# Reading a Minibinder Interface, Mutation by Mutation

The target was a PLU-1-like domain protein from Leptospiraceae, and the binder was a 67-residue minibinder.

Target sequence: MELPELETYFQTLTDLTDAIAVVNSPYESDFDFDIRQLEQYFADITSRPWETSDRDYFNLFSSHFTFHTKIVEEIIHEARRVLMPERRTYVKRLVAYHKHAEEWFAELQKKRRQFSQKDMVTA

Starting design: LLRILLLFKSRRERRRMKEKLRREWRESFREKMELLKKFPNKEVAERLRKFLEKQFEKREKEFDSFD

Computed backbone of the complex, before any changes:
């Protein structure tokens, strides 16, 4: 993974968190592009063999991603508590996104563990 | 970042949530800085550090603006 690509994914997570936090936005398209970018990142990094640099990049990404998912959880909780009917579809989509994001992240953590085991054997 | 999380809370609840979020953000930042110390490519680490420091300062200003 190249450095500009990693910076883009950090910025995408930041932008997605901010877009999701907008209370009055009815438009799902405000963050659909960012979600697709993250999905592409997870698919790309999962499908190819890792080098040591990929593990280092993922360690850094995972710290930022963990903060993002925690914020998404809090947003979902608050949106349900406030009972905003005009945002019911939006909340359903956030819940689906959060579930997929956690699943994607779990797969990458599994790959990191496998890489560490392989690296230990070949050392 | 803070809008929906704080908009519908009492003053006490807003303060507690803000303190929680700020603590978590700072811990995430410190963790990333420690990881960058271990990066083998120092030019890459320097560029990433500057990028992340800029994001951190932006968020710190956001936290400072909420009472």
């Amino acid at each position: 993974m190249e450095l500009p690509e990693l910076e883009t994914y950090f910025q995408t997570l930041t932008d997605l968190t901010d877009a999701i936090a907008v209370v009055n936005s009815p438009y799902e398209s405000d963050f659909d592009f960012d979600i697709r970018q993250l999905e592409q990142y997870f698919a790309d990094i999962t499908s190819r063999p890792w080098e040591t640099s990929d593990r280092d990049y993922f360690n850094l990404f995972s710290s930022h991603f963990t903060f993002h998912t925690k914020i998404v959880e809090e947003i979902i909780h608050e949106a349900r508590r406030v009972l905003m009917p005009e945002r019911r579809t939006y909340v359903k989509r956030l819940v689906a996104y959060h579930k997929h994001a956690e699943e994607w992240f779990a797969e990458l953590q599994k790959k990191r563990r496998q890489f560490s085991q392989k690296d230990m054997v070949t050392a | 970042l803070l809008r929906i999380l704080l908009l519908f809370k009492s003053r006490r609840e807003r303060r507690r949530m803000k303190e929680k979020l700020r603590r978590e953000w700072r811990e995430s930042f410190r963790e990333k800085m420690e990881l960058l110390k271990k990066f083998p490519n120092k030019e890459v680490a320097e560029r990433l550090r500057k990028f992340l420091e800029k994001q951190f300062e932006k968020r710190e200003k956001e936290f400072d603006s909420f009472d």

The starting design laid an N-terminal loop and two helices against a mostly helical site. The loop covered target Ala21, Val23 and Ile75. Helix 1 ran past target Phe67, His64, Ser63 and Leu60, while helix 2 met target Leu3, Glu7, Phe10, Thr14 and Asp18.

All structures and binding changes here were computed, not measured. Each mutant was built from and compared with the current lead, initially the starting design. Residues belong to the binder unless labelled as the target's.

## Arg3 to Gln and Arg47 to Lys

In this model, the pair left binding about the same and was not kept. Gln3, like the loop arginine it replaced, only grazed the target. On helix 2, Lys47 still touched target Leu3 but lost the salt bridge to target Glu7, which therefore seemed dispensable in this combination.

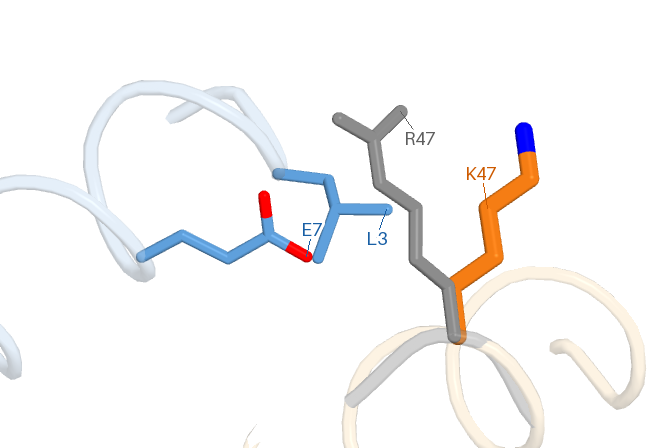
Arg47 to Lys beside target Leu3 and Glu7, with the old side chain gray, the new one orange and target residues blue. The close-ups each come from a single predicted structure, whose polar contacts are dashed; the discussion ignores those that don't recur across predictions.

## Leu35 to Arg and Phe51 to Thr

This mutant was predicted to be strongly affinity-reducing. Leu35 on helix 1 had rested against target Asn59 and Leu60, and Phe51 on helix 2 against target Glu7, Phe10 and Gln11. The mutant could not be placed reliably, so its contacts were unknown. Removing nonpolar surface from both helices was a plausible cause.

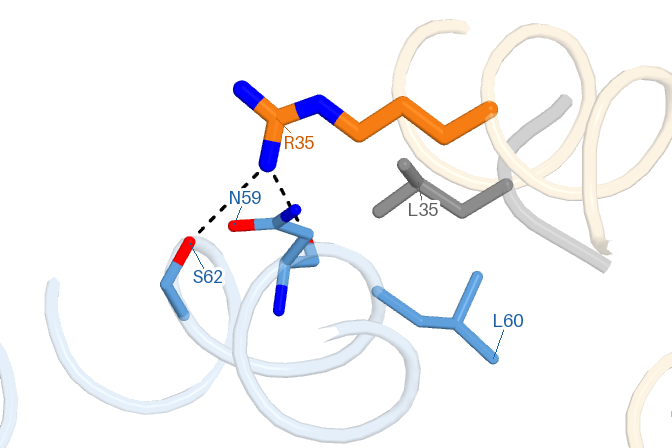
Leu35 to Arg near target Asn59, Leu60 and Ser62.

## Glu31 to Leu and Leu48 to Lys

Against the current lead, this mutant ranked lower for predicted binding. Glu31 on helix 1 had hydrogen-bonded to target Ser63, and Leu48 on helix 2 had touched target Leu3 and Leu6. The new binding mode was uncertain, but leucine cannot make that hydrogen bond, and lysine probably suited the oily patch poorly.

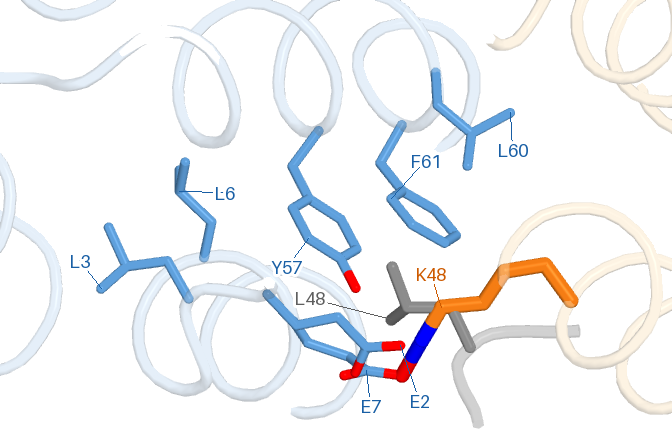
Leu48 to Lys near target Leu3, Leu6 and Tyr57.

## Ile4 to Tyr and Arg59 to Thr

These mutations were expected to leave the complex about as stable, and were not retained. Ile4 had contacted target Ala21, Val23 and Ile75. Tyr4 kept Ile75 and hydrogen-bonded to target Glu74, while Glu13 gained a salt bridge to target Arg81. On helix 2, Thr59 lost arginine's bridge to target Asp18. Gains and losses may have cancelled.

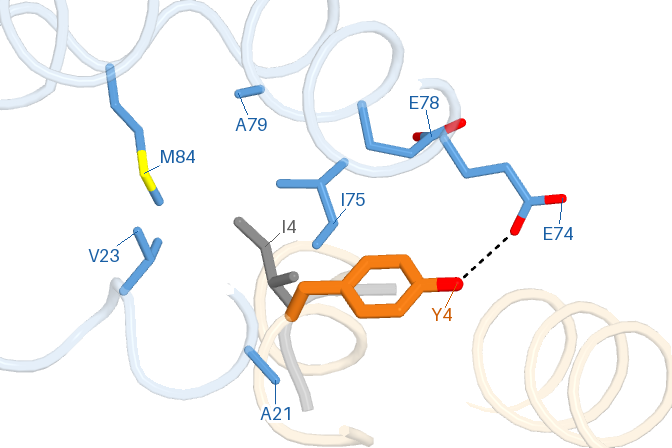
Ile4 to Tyr near target Ala21, Val23, Glu74 and Ile75.

## Trp25 to Tyr

Tyrosine seemed to enhance predicted affinity, and this mutant became the current lead. On helix 1, Trp25 had touched target His64 and Phe67, whereas Tyr25 kept only Phe67. The smaller ring may have fitted more easily, though the contacts did not explain the gain.

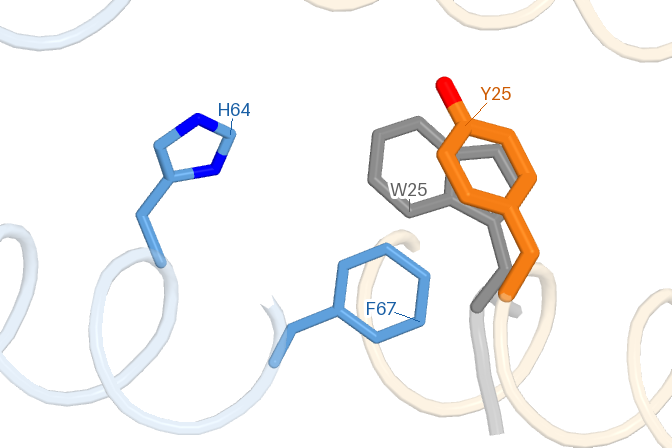
Trp25 to Tyr beside target His64 and Phe67.

## Leu36 to Phe and Gln55 to Phe

Predicted affinity fell after these mutations. Phe36 on helix 1 met target Leu60, as leucine had. Phe55 on helix 2 stayed against target Thr14 but lost glutamine's hydrogen bond to it. Either rigid ring might have been an awkward fit.

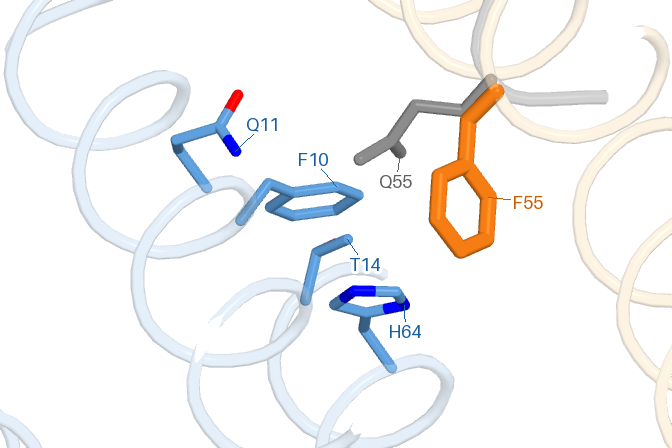
Gln55 to Phe near target Phe10, Thr14 and His64.

## Ser28 to Val

Valine appeared to make the modelled binder worse at binding. Both side chains lay against target Phe67 from helix 1, so the contacts offered no explanation. Valine's lack of a polar group, or its branching within a helix, may have mattered.

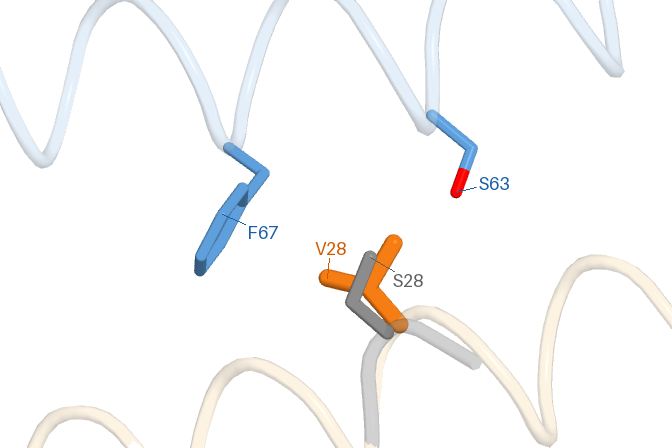
Ser28 to Val beside target Ser63 and Phe67.

## Glu31 to Gln

The prediction marked this mutation as affinity-reducing. Glu31 had hydrogen-bonded to target Ser63, which Gln31 merely brushed. The two side chains are similar in size, suggesting that the charged carboxylate was the better acceptor for the serine hydroxyl.

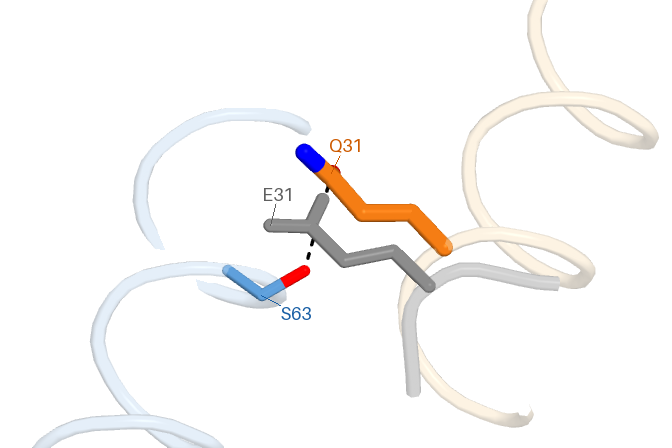
Glu31 to Gln beside target Ser63.

## Arg59 to Gln

This mutant ranked below the current lead for computed binding. The salt bridge to target Asp18 vanished, and the shorter, neutral glutamine found no lasting partner. Threonine had lost the same bridge without a net penalty, perhaps because the accompanying Tyr4 compensated.

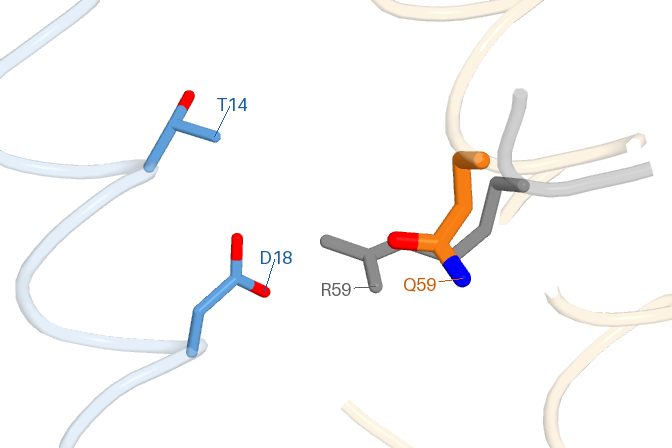
Arg59 to Gln near target Thr14 and Asp18.

## Leu21 to Met and Arg47 to Phe

This pair was expected to weaken the complex greatly. Leu21 on helix 1 had only skimmed target Ile71 and Glu74, while Arg47 had paired with target Glu7. No dependable placement emerged. Since Lys47 had been tolerated without that bridge, a bulky ring beside an acid was one possible problem, though Met21 could also have contributed.

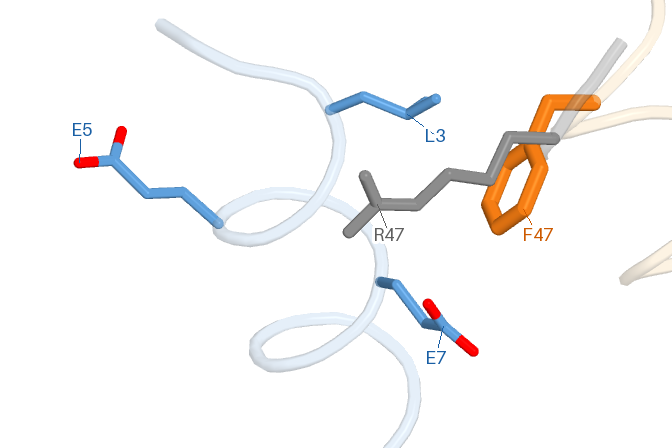
Arg47 to Phe near target Leu3, Glu5 and Glu7.

## Gln55 to Met

Methionine seemed to raise affinity in the model, and this mutant became the current lead. Met55 gave up the hydrogen bond to target Thr14 but stayed against it and also reached target Phe10. The Leu1 backbone gained a hydrogen bond to target Asp18. A flexible nonpolar chain may have settled here more readily than a phenyl ring.

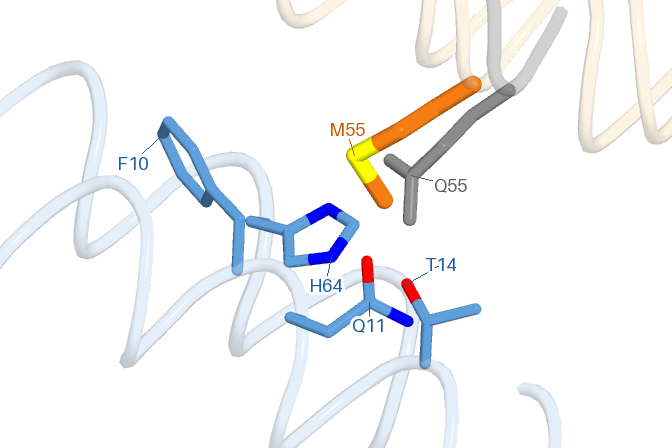
Gln55 to Met near target Phe10 and Thr14.

## Phe8 to Gly and Ser28 to Asn

Computed affinity improved, and both mutations entered the current lead. Asn28 kept the contact with target Phe67 and added hydrogen bonds to the side chain and backbone of target Ser63. Gly8 lost phenylalanine's contact with target Glu78, and the loop shifted, bringing Ile4 against target Ala21 and Val23. Either change could have driven the gain.

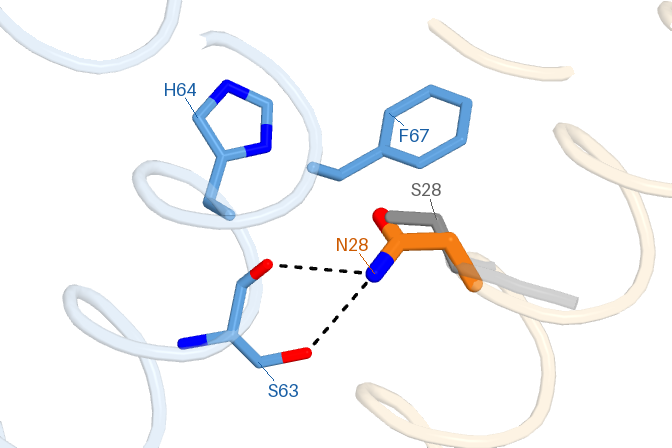
Ser28 to Asn beside target Ser63, His64 and Phe67.

## Leu5 to Phe and Leu52 to Phe

The model suggested that this mutant bound better, and it became the current lead. In the loop, Phe5 retained leucine's contacts with target Glu74, Ile75 and Glu78. On helix 2, Phe52 kept target Phe10 and Leu60 and added target His64, although Met55 no longer reached Phe10. The larger rings probably filled space better, but neither was tested alone.

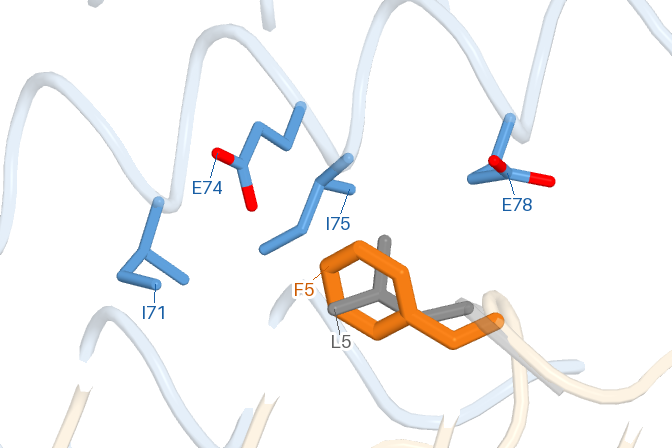
Leu5 to Phe near target Ile71, Glu74, Ile75 and Glu78.

## Arg47 to Leu and Leu48 to Ser

These mutations were classed as affinity-reducing in the prediction. Leu47 still touched target Leu3 but could not bridge to target Glu7, and Ser48 nearly lost contact with Leu3. Stripping nonpolar cover from that leucine may have hurt, as might losing the charge at position 47.

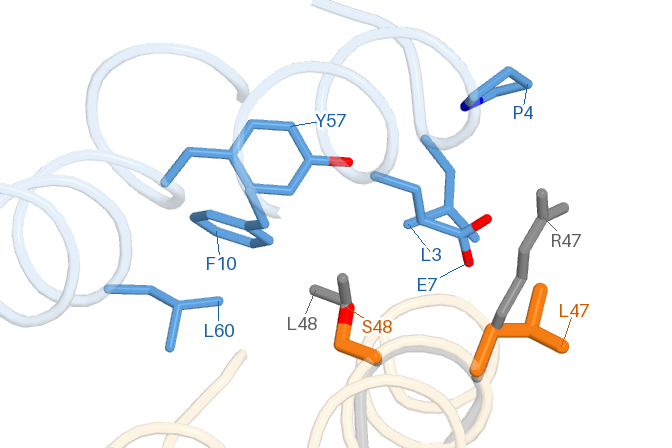
Arg47 to Leu and Leu48 to Ser near target Leu3, Glu7 and Phe10.

## Arg59 to Ala

Compared with the current lead, this mutant ranked far lower for predicted binding. Alanine could not reach target Asp18, and Leu7 also slipped off target Val23. Together with the glutamine result, this suggested that the salt bridge was costly to lose without compensation.

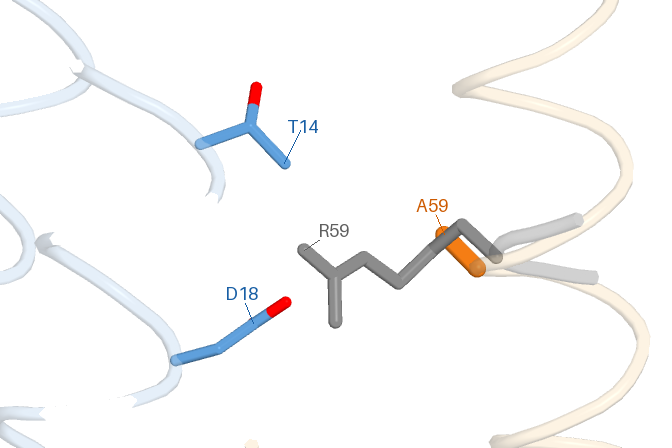
Arg59 to Ala near target Thr14 and Asp18.

## Glu31 to Arg and Lys32 to Arg

This pair was expected to weaken the complex substantially. Arg31 lost the hydrogen bond to target Ser63. Its helix 1 neighbour, Arg32, kept lysine's hydrogen bond to target His64 but left target Leu60. Asn28 also lost its bond to the Ser63 side chain, and Phe52 left Leu60 and His64, so the long side chains seemed to disturb the whole neighbourhood.

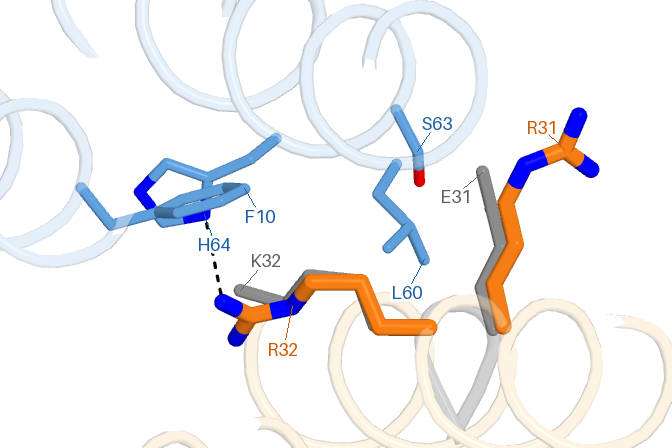
Glu31 to Arg and Lys32 to Arg near target Leu60, Ser63 and His64.

## Asn28 to Met

Methionine seemed to diminish predicted affinity sharply. Met28 still lay against target Phe67, but the hydrogen bonds to target Ser63 disappeared, and Phe52 lost target His64. As with valine, nonpolar contact alone appeared insufficient here.

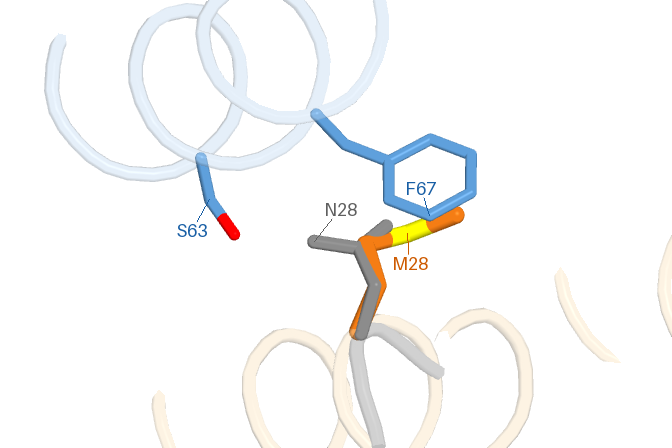
Asn28 to Met beside target Ser63 and Phe67.

## The final design

The best design carried Leu5 to Phe, Phe8 to Gly, Trp25 to Tyr, Ser28 to Asn, Leu52 to Phe and Gln55 to Met. It was predicted to bind far better than the start, with a confidently modelled interface.

Final design: LLRIFLLGKSRRERRRMKEKLRREYRENFREKMELLKKFPNKEVAERLRKFFEKMFEKREKEFDSFD

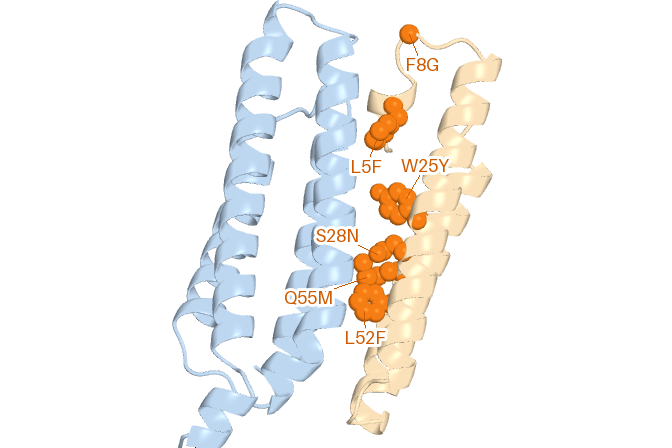
The final complex, with the target pale blue, the binder pale orange and side chains that differ from the start as orange spheres.

## What the predictions favored for this target

The clearest polar preferences were Asn28 and Glu31 at target Ser63, and Arg59 at target Asp18. Single mutations at each position lowered predicted binding, so the advice was to keep a compact hydrogen-bonding group at 28, a carboxylate at 31 and a long cation at 59.

Elsewhere, the predictions favored tyrosine over tryptophan at 25, against target Phe67, and methionine at 55, against target Thr14. Evidence from paired mutations, which was less certain, supported Leu35, Leu48, Phe51 and Phe52 over the nonpolar surface formed by target Leu3, Phe10 and Leu60. It also supported a cation at 47 and a loop with Phe5 and Gly8, in which Ile4 and Phe5 covered target Ile75.

The changes to avoid were nonpolar side chains at 28, uncompensated loss of Arg59, replacement of Glu31 and, more tentatively, charged or small polar residues at 35, 48 and 51.